Engineer: The target is an HTH hxlR-type domain-containing protein.

Target sequence: MRENLGIATNILSDRLARLVQAGVFRKTPYGSGDRFEYRFTEMGLDLYKPMLVMMAWGDRWLANGKPPMRLRHKKCGNDFSAVVVCSECKKPISAKDTDYKLRYPFDL

Starting minibinder: SKAVEAGIDALAELVKQAGKVYDVFQESKRKGDSLEEAGAKVLAALLPMIKIVYPKLPLIVKLYKIAADNPDDPLDVDPNN

Co-folded model of the target and the binder:
């Protein structure tokens, strides 16, 4: 409601514009008027995955034993946290188990 | 809705902070830093970003759940409504 969120309406508009510019949302005209609707893009939906990894790390190192949110995996019924595995063998990864090769000089 | 708006604010902050880390990398590259120097600078920027964003993550999770529960509907926001 514009009346309830006067200053917040301008701030919200700036936030929506940032998300559209970043490719996280798409903005489309709504009906025949001058209104718009906003939806996640496919790229924006995929951002959930790195967010879950960040949550797992913060729950361990920043929450002081009191993580604010439990996540439940609907398919298996368990509370879960994100883990990182190799795309090829599905085993957990640590830095000592990885190597790298640049495709180009450092100027990527 | 207030929940959607709070989630959008939090998500926009995540994107903003991620951009700052990317800028650190690009500035390091422009300066001619070695791979090791650039990596150290990026790592040093990542921790403040995570500390800013982590407390907001529950708001973002709720936003994603709302979107997943209503896949055919646009997000319930209209800054001009």
């Amino acid at each position: 409601m514009r009346e309830n969120l006067g200053i917040a309406t301008n701030i919200l508009s700036d936030r929506l514009a940032r998300l559209v510019q970043a490719g996280v949302f798409r903005k489309t005209p709504y009906g025949s008027g001058d209104r718009f609707e906003y939806r996640f893009t496919e790229m924006g939906l995929d951002l959930y995955k790195p967010m879950l990894v960040m949550m797992a790390w913060g729950d361990r190192w920043l929450a002081n034993g009191k993580p604010p949110m439990r996540l439940r995996h609907k398919k298996c019924g368990n509370d879960f946290s994100a883990v990182v595995v190799c795309s090829e063998c599905k085993k957990p990864i640590s830095a000592k188990d990885t190597d790298y090769k640049l495709r180009y000089p450092f100027d990527l | 809705s207030k929940a959607v708006e709070a989630g959008i604010d939090a998500l926009a902050e995540l994107v903003k902070q991620a951009g700052k880390v990317y800028d650190v990398f690009q500035e390091s590259k422009r300066k001619g830093d070695s791979l090791e120097e650039a990596g150290a600078k990026v790592l040093a920027a990542l921790l403040p970003m995570i500390k800013i964003v982590y407390p907001k993550l529950p708001l973002i999770v709720k936003l994603y759940k709302i979107a997943a529960d209503n896949p055919d509907d646009p997000l319930d926001v209209d800054p001009n409504n």

Analyst: All structures and outcomes here are computed predictions, with no lab measurement behind them.

Engineer: How do the binder edits K16I and L75A together affect affinity for the target?

Analyst: They have no discernible effect on predicted affinity, so the start remains the running best. I16 still touches target R18, without lysine's like charge. A75 loses leucine's contact with target F25 and its backbone hydrogen bond to target Y38, and nearby binder residues lose contacts too. Relieved repulsion may offset those losses.

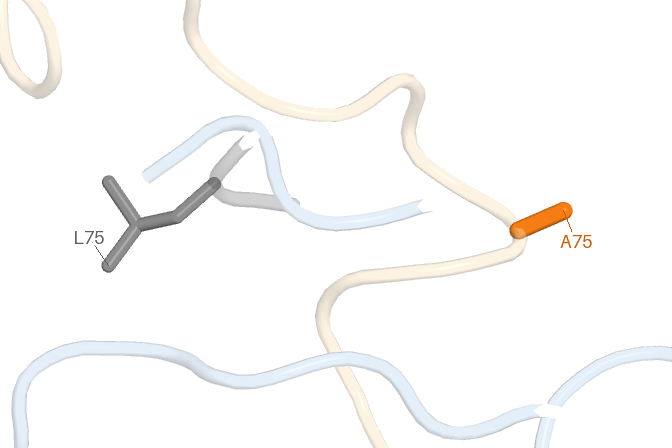
L75A, with the old binder laid onto the new pose, the old side chain gray and the new orange; target residues, blue in close-ups, are too distant to be drawn here. Here and below, any dashes link polar atoms that lie close in one sampled model; a bond that most other predictions lack is treated as absent in the text.

Engineer: Is K51I with Y54R affinity-enhancing, affinity-reducing or affinity-neutral?

Analyst: Affinity-reducing, by prediction, so both are dropped. I51 loses lysine's contact with target L62. Y54 lies against target M55, G58, D59 and L62, hydrogen-bonding to D59; arginine forms a salt bridge with D59 but leaves M55. The new charge pairing may not repay the lost nonpolar contact.

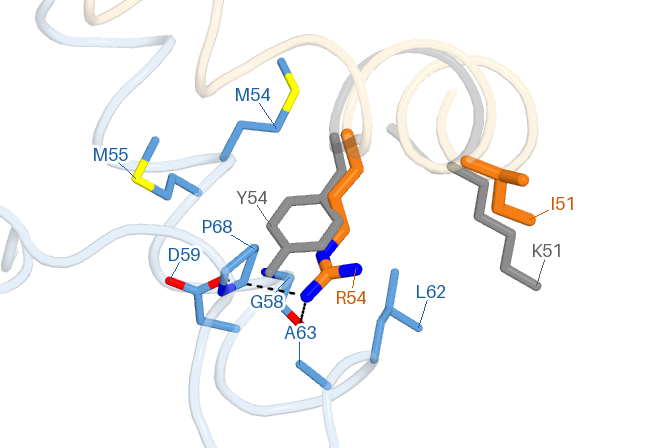
Y54R and K51I, with target M55, G58, D59 and L62.

Engineer: What do K2E and L63A do to the strength of the complex?

Analyst: They weaken the modelled complex and are not kept. Binder position 2 has no stable target contact with either charge. L63 rests against target F40, which alanine cannot reach, and binder P79 also leaves target S13 and L16. Lost hydrophobic contact is a plausible cause, though K2E may contribute.

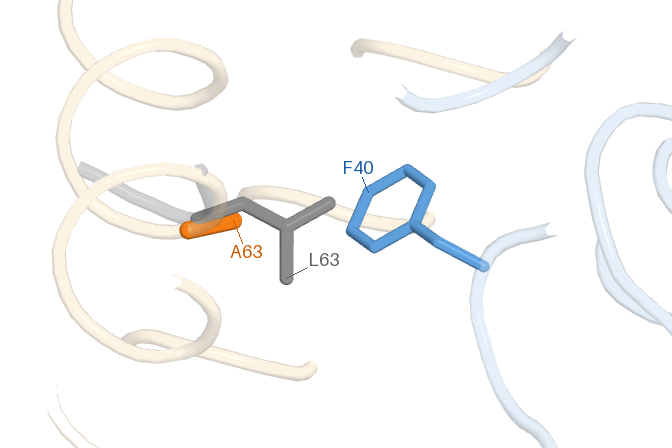
L63A, with target F40.

Engineer: Is the interaction likely to be reinforced by P79R?

Analyst: No, it is likely left as is, and the running best stands. The proline near the binder's end touches target S13 and L16, whereas arginine forms a salt bridge with target D34. Binder D76 gains a backbone bond to target Y38, while binder V77 trades target L16 for Y30. The tail seems to exchange comparable contacts.

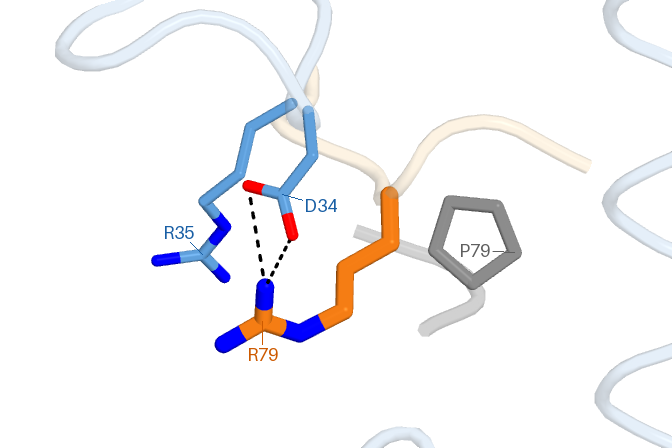
P79R, with the old binder laid onto the new pose, beside target D34 and R35.

Engineer: Does the F25Y and I50V variant bind more tightly than the running best?

Analyst: Yes, it is predicted to bind more tightly and becomes the running best. In the binder's first helix, Y25 meets target F106 as phenylalanine does. In the second, the smaller V50 keeps isoleucine's partners, target M54 and W57. These unchanged contacts don't explain the gain, and neither edit can be credited alone.

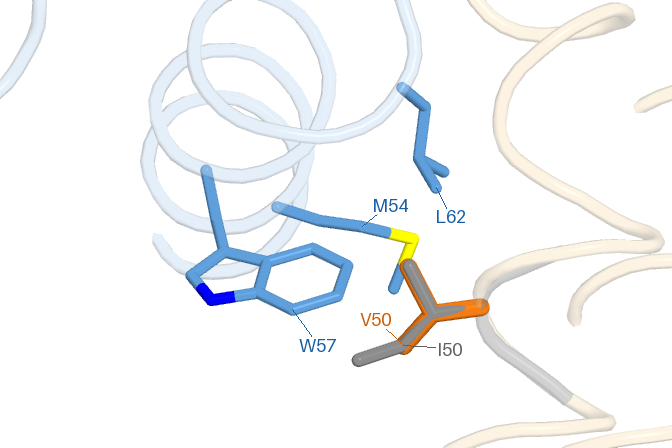
I50V, with target M54, W57 and L62.

Engineer: Evaluate the effect of K51W and Y64Q on affinity.

Analyst: Predicted affinity decreases, so neither carries forward. W51 touches target L62, as lysine does. Y64, in the second helix, nestles among target F40, L45 and Y48 and hydrogen-bonds to the backbone of target G44. Glutamine keeps that bond but loses L45. Despite added contacts elsewhere, a smaller polar side chain may fill this hydrophobic site poorly.

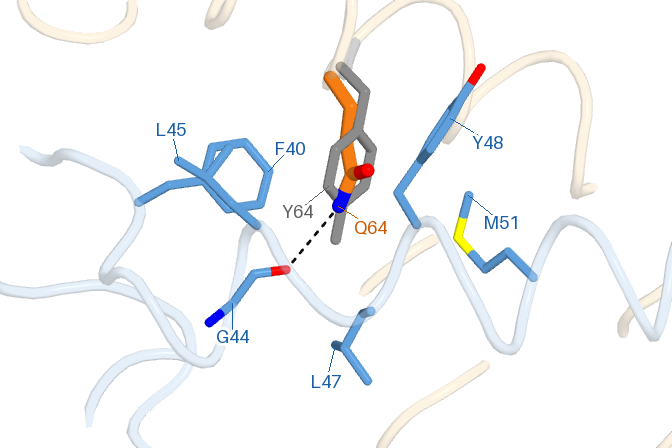
Y64Q, with target F40, G44, L45 and Y48.

Engineer: How would you categorise L63A with Y64F?

Analyst: As affinity-reducing in the prediction, so the running best stays. A63 again loses target F40. F64 retains the ring's contacts with target F40, L45 and Y48, but has no hydroxyl to bond with target G44. Since L63A also appears in an earlier weakened design, the hydroxyl's own worth is unresolved.

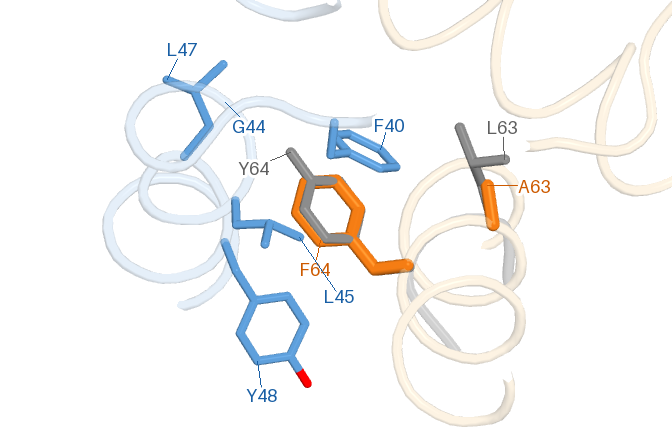
Y64F and L63A, with target F40, G44, L45 and Y48.

Engineer: What does K51R do to the strength of the complex?

Analyst: Nothing notable is predicted, and K51 stays. Arginine lies against target L62 just as lysine does. Both have a long hydrocarbon stem, which probably matters more to a leucine than the charged tip.

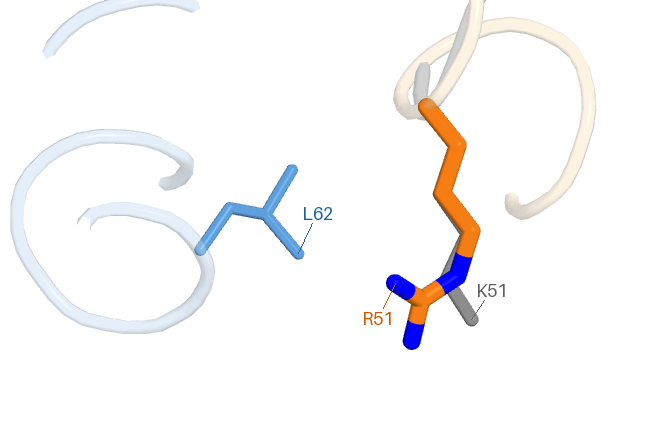
K51R, with target L62.

Engineer: Are D9S and D78Y likely to reinforce the interaction?

Analyst: No, the prediction leaves it about the same, and neither is adopted. In the running best, D78 on the binder's strand has no lasting target contact. Tyrosine reaches target T9, L12, S13, L16 and Y38, and hydrogen-bonds to the backbones of target T9 and F36. Meanwhile, S9 replaces a salt bridge to target R15 with a hydrogen bond, which might cancel a gain from the ring.

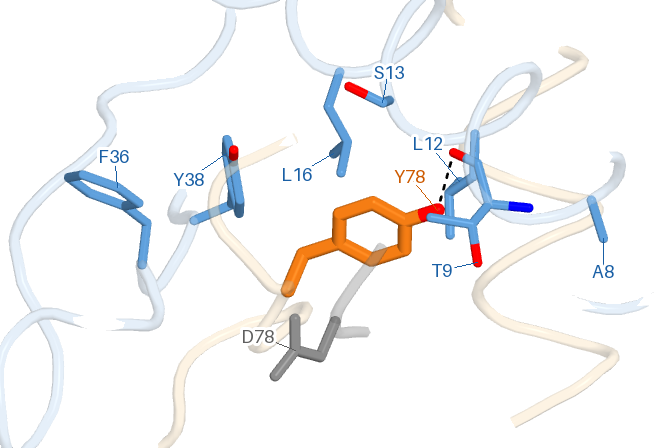
D78Y, with target T9, L12, S13, L16, F36 and Y38.

Engineer: Does the design with A12Y and S34N bind more tightly than the running best?

Analyst: No, about as tightly in the model, so both are set aside. A12 sits against target R15 and L19; tyrosine keeps R15 but swaps L19 for R18, which binder K16 stops touching. In a binder loop, N34 loses serine's marginal brush with target F106. The added bulk appears mainly to redistribute contact.

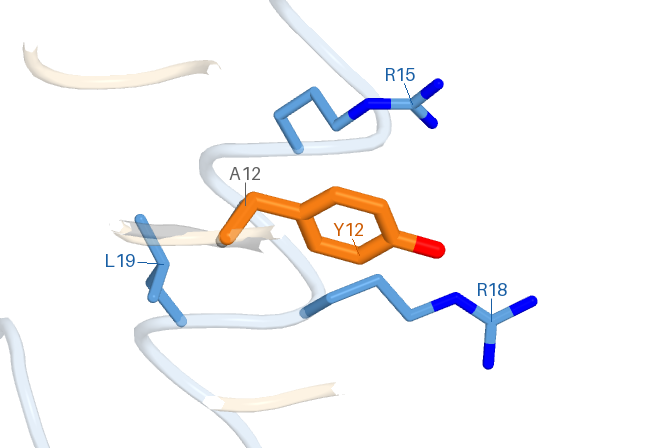
A12Y, with target R15, R18 and L19.

Engineer: What is the effect of L57W and L75M on affinity?

Analyst: Computed affinity decreases, and both leucines stay. L57 fits against target M51, M54 and M55. Tryptophan loses M54, while binder V53 and Y54 lose target M54 and M55, respectively. M75 preserves leucine's contacts and adds one against target Y38. I suspect the bulky ring disturbs the second helix's fit, though the edits are not separated.

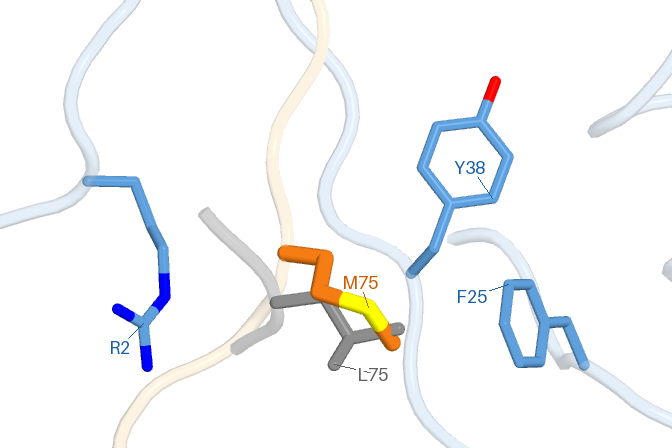
L75M, with target R2, F25 and Y38.

Engineer: Which category does L35F fall into?

Analyst: It is predicted to be affinity-neutral and is not kept. At the start of the binder's second helix, both leucine and phenylalanine contact target Y100, L102 and F106. This patch seems to accept either hydrophobic shape.

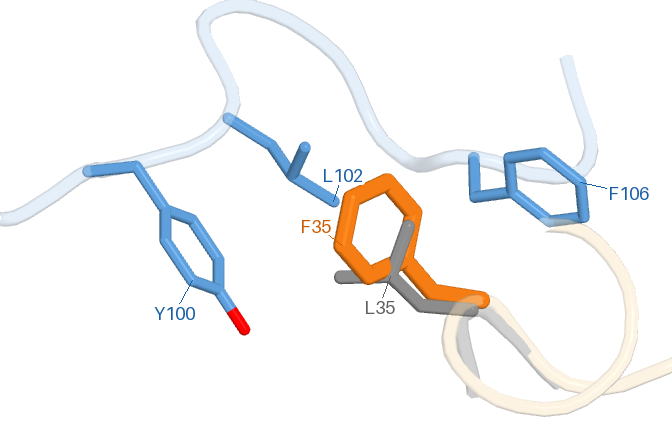
L35F, with target Y100, L102 and F106.

Engineer: How do Y25L and Y64K change the strength of the complex?

Analyst: They weaken it greatly in the prediction and are discarded. L25 still meets target F106. K64 keeps target Y48 but loses F40, L45 and the bond to G44. Binder V15, K16 and P58 also lose contacts. Placing a charge in tyrosine's hydrophobic site is the likelier cause, although Y25L may share responsibility.

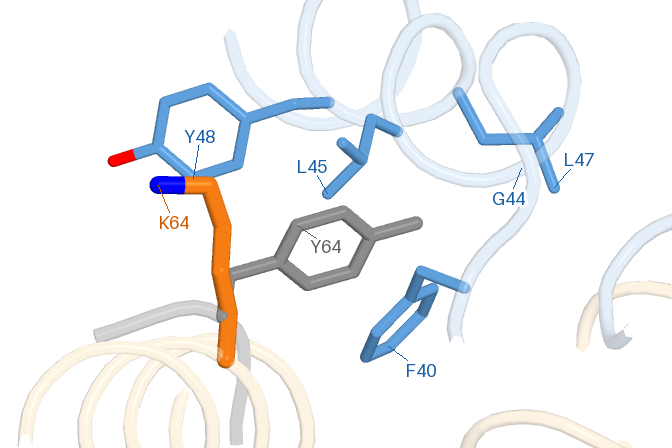
Y64K, with target F40, G44, L45, L47 and Y48.

Engineer: Is the interaction likely to be reinforced by D76Y and D78Y?

Analyst: Yes, likely reinforced, and this design becomes the running best. Neither aspartate holds a stable target contact. Y76 covers target L12 and L16 and pairs its backbone with target Y38. Y78 again reaches target T9, L12, S13, L16 and Y38, with hydrogen bonds to the T9 and F36 backbones. The rings plausibly bury hydrophobic surface while securing the strand pairing. Since D78Y is neutral alongside D9S, the gain could come from Y76, from both rings, or from Y78 with binder D9 intact.

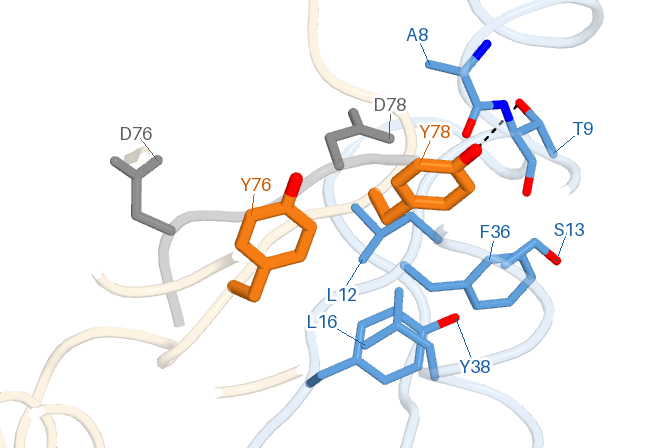
D76Y and D78Y, with target T9, L12, S13, L16, F36 and Y38.

Engineer: Does the K16E and D73E variant bind more tightly than the running best?

Analyst: No, it is expected to bind about as tightly, so neither edit stays. E16 turns lysine's contact with target R18 into a salt bridge, but binder V15 leaves R18. E73 keeps aspartate's backbone bond to target R39, while binder P74 leaves R39. The new charge pair may be too exposed to water to add much.

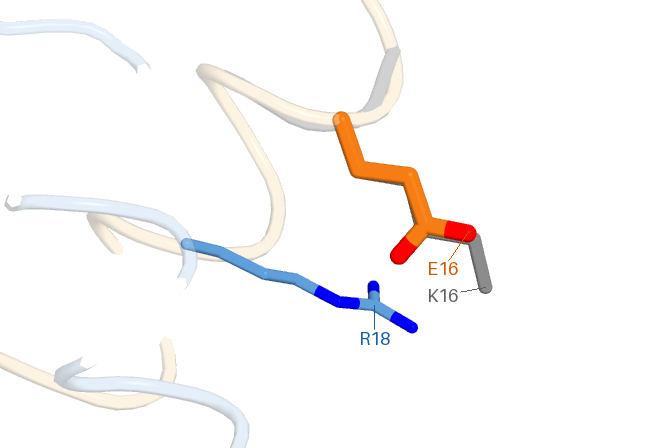
K16E, with target R18.

Engineer: Evaluate the effect of A40R on affinity.

Analyst: Predicted affinity increases, making this the running best. Neither alanine nor arginine at this second-helix position has a stable contact with the target, so contacts don't explain the result. An effect on the binder's own fold or overall charge is possible, but speculative.

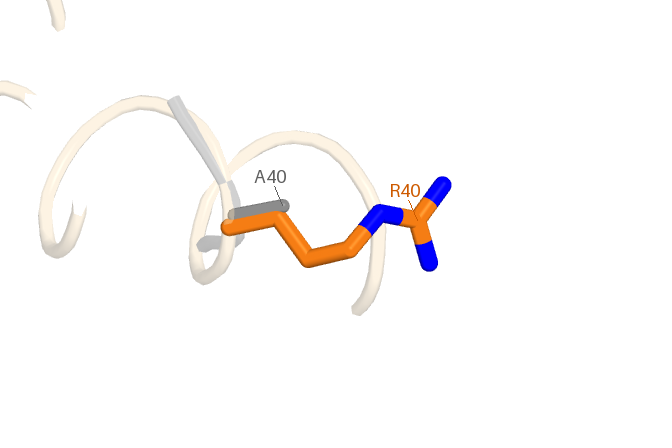
A40R, with no target residue close enough to be drawn.

Engineer: Is A38S enhancing, reducing or neutral for affinity?

Analyst: Neutral, as predicted, so alanine stays. A38 in the second helix touches target F106, while serine touches target L108 instead. One small contact appears to substitute for another.

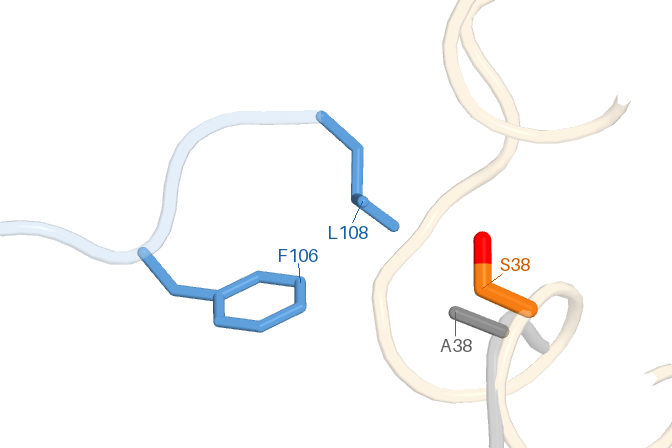
A38S, with target F106 and L108.

Engineer: Which design is best overall?

Analyst: The one carrying F25Y, I50V, D76Y, D78Y and A40R. It is predicted to bind far better than the start, with a confidently modelled interface.

Final sequence: SKAVEAGIDALAELVKQAGKVYDVYQESKRKGDSLEEAGRKVLAALLPMVKIVYPKLPLIVKLYKIAADNPDDPLYVYPNN

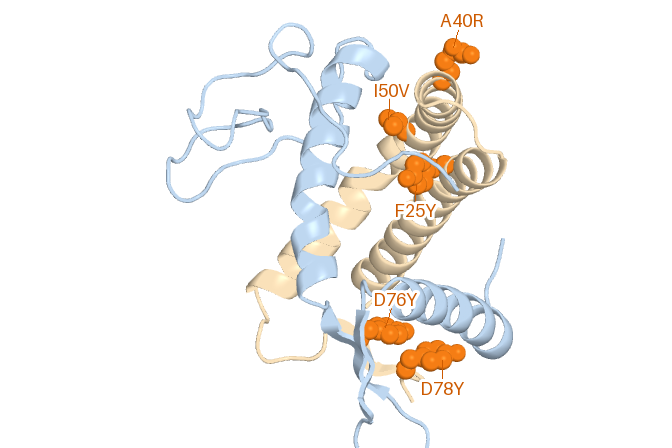
The whole final complex, with the target pale blue, the binder pale orange and side chains that differ from the start as orange spheres.

Engineer: What does this target want from a binder?

Analyst: The predictions favor broad hydrophobic coverage supported by backbone hydrogen bonds. On the binder's second helix, they favor Y64 among target F40, L45 and Y48, L63 against target F40, L57 against the target's methionines, and Y54 beside target M55 and D59. On the binder's strand, they favor tyrosines at 76 and 78, covering target L12 and L16 while their backbones pair with target Y38 and F36.

The first helix contributes nonpolar I8, L11 and V15 against target L16, L19 and F25, plus D9 paired with target R15. Binder Y25, V50 and R40 belong in the favored design, though contacts don't show why. Binder position 35 accepts leucine or phenylalanine, and 51 lysine or arginine.

The predictions argue against shrinking binder L63, enlarging L57, or replacing Y54 or Y64, especially with lysine at 64, although all of that evidence comes from paired edits. New salt bridges at binder positions 16 and 79 bring no predicted gain.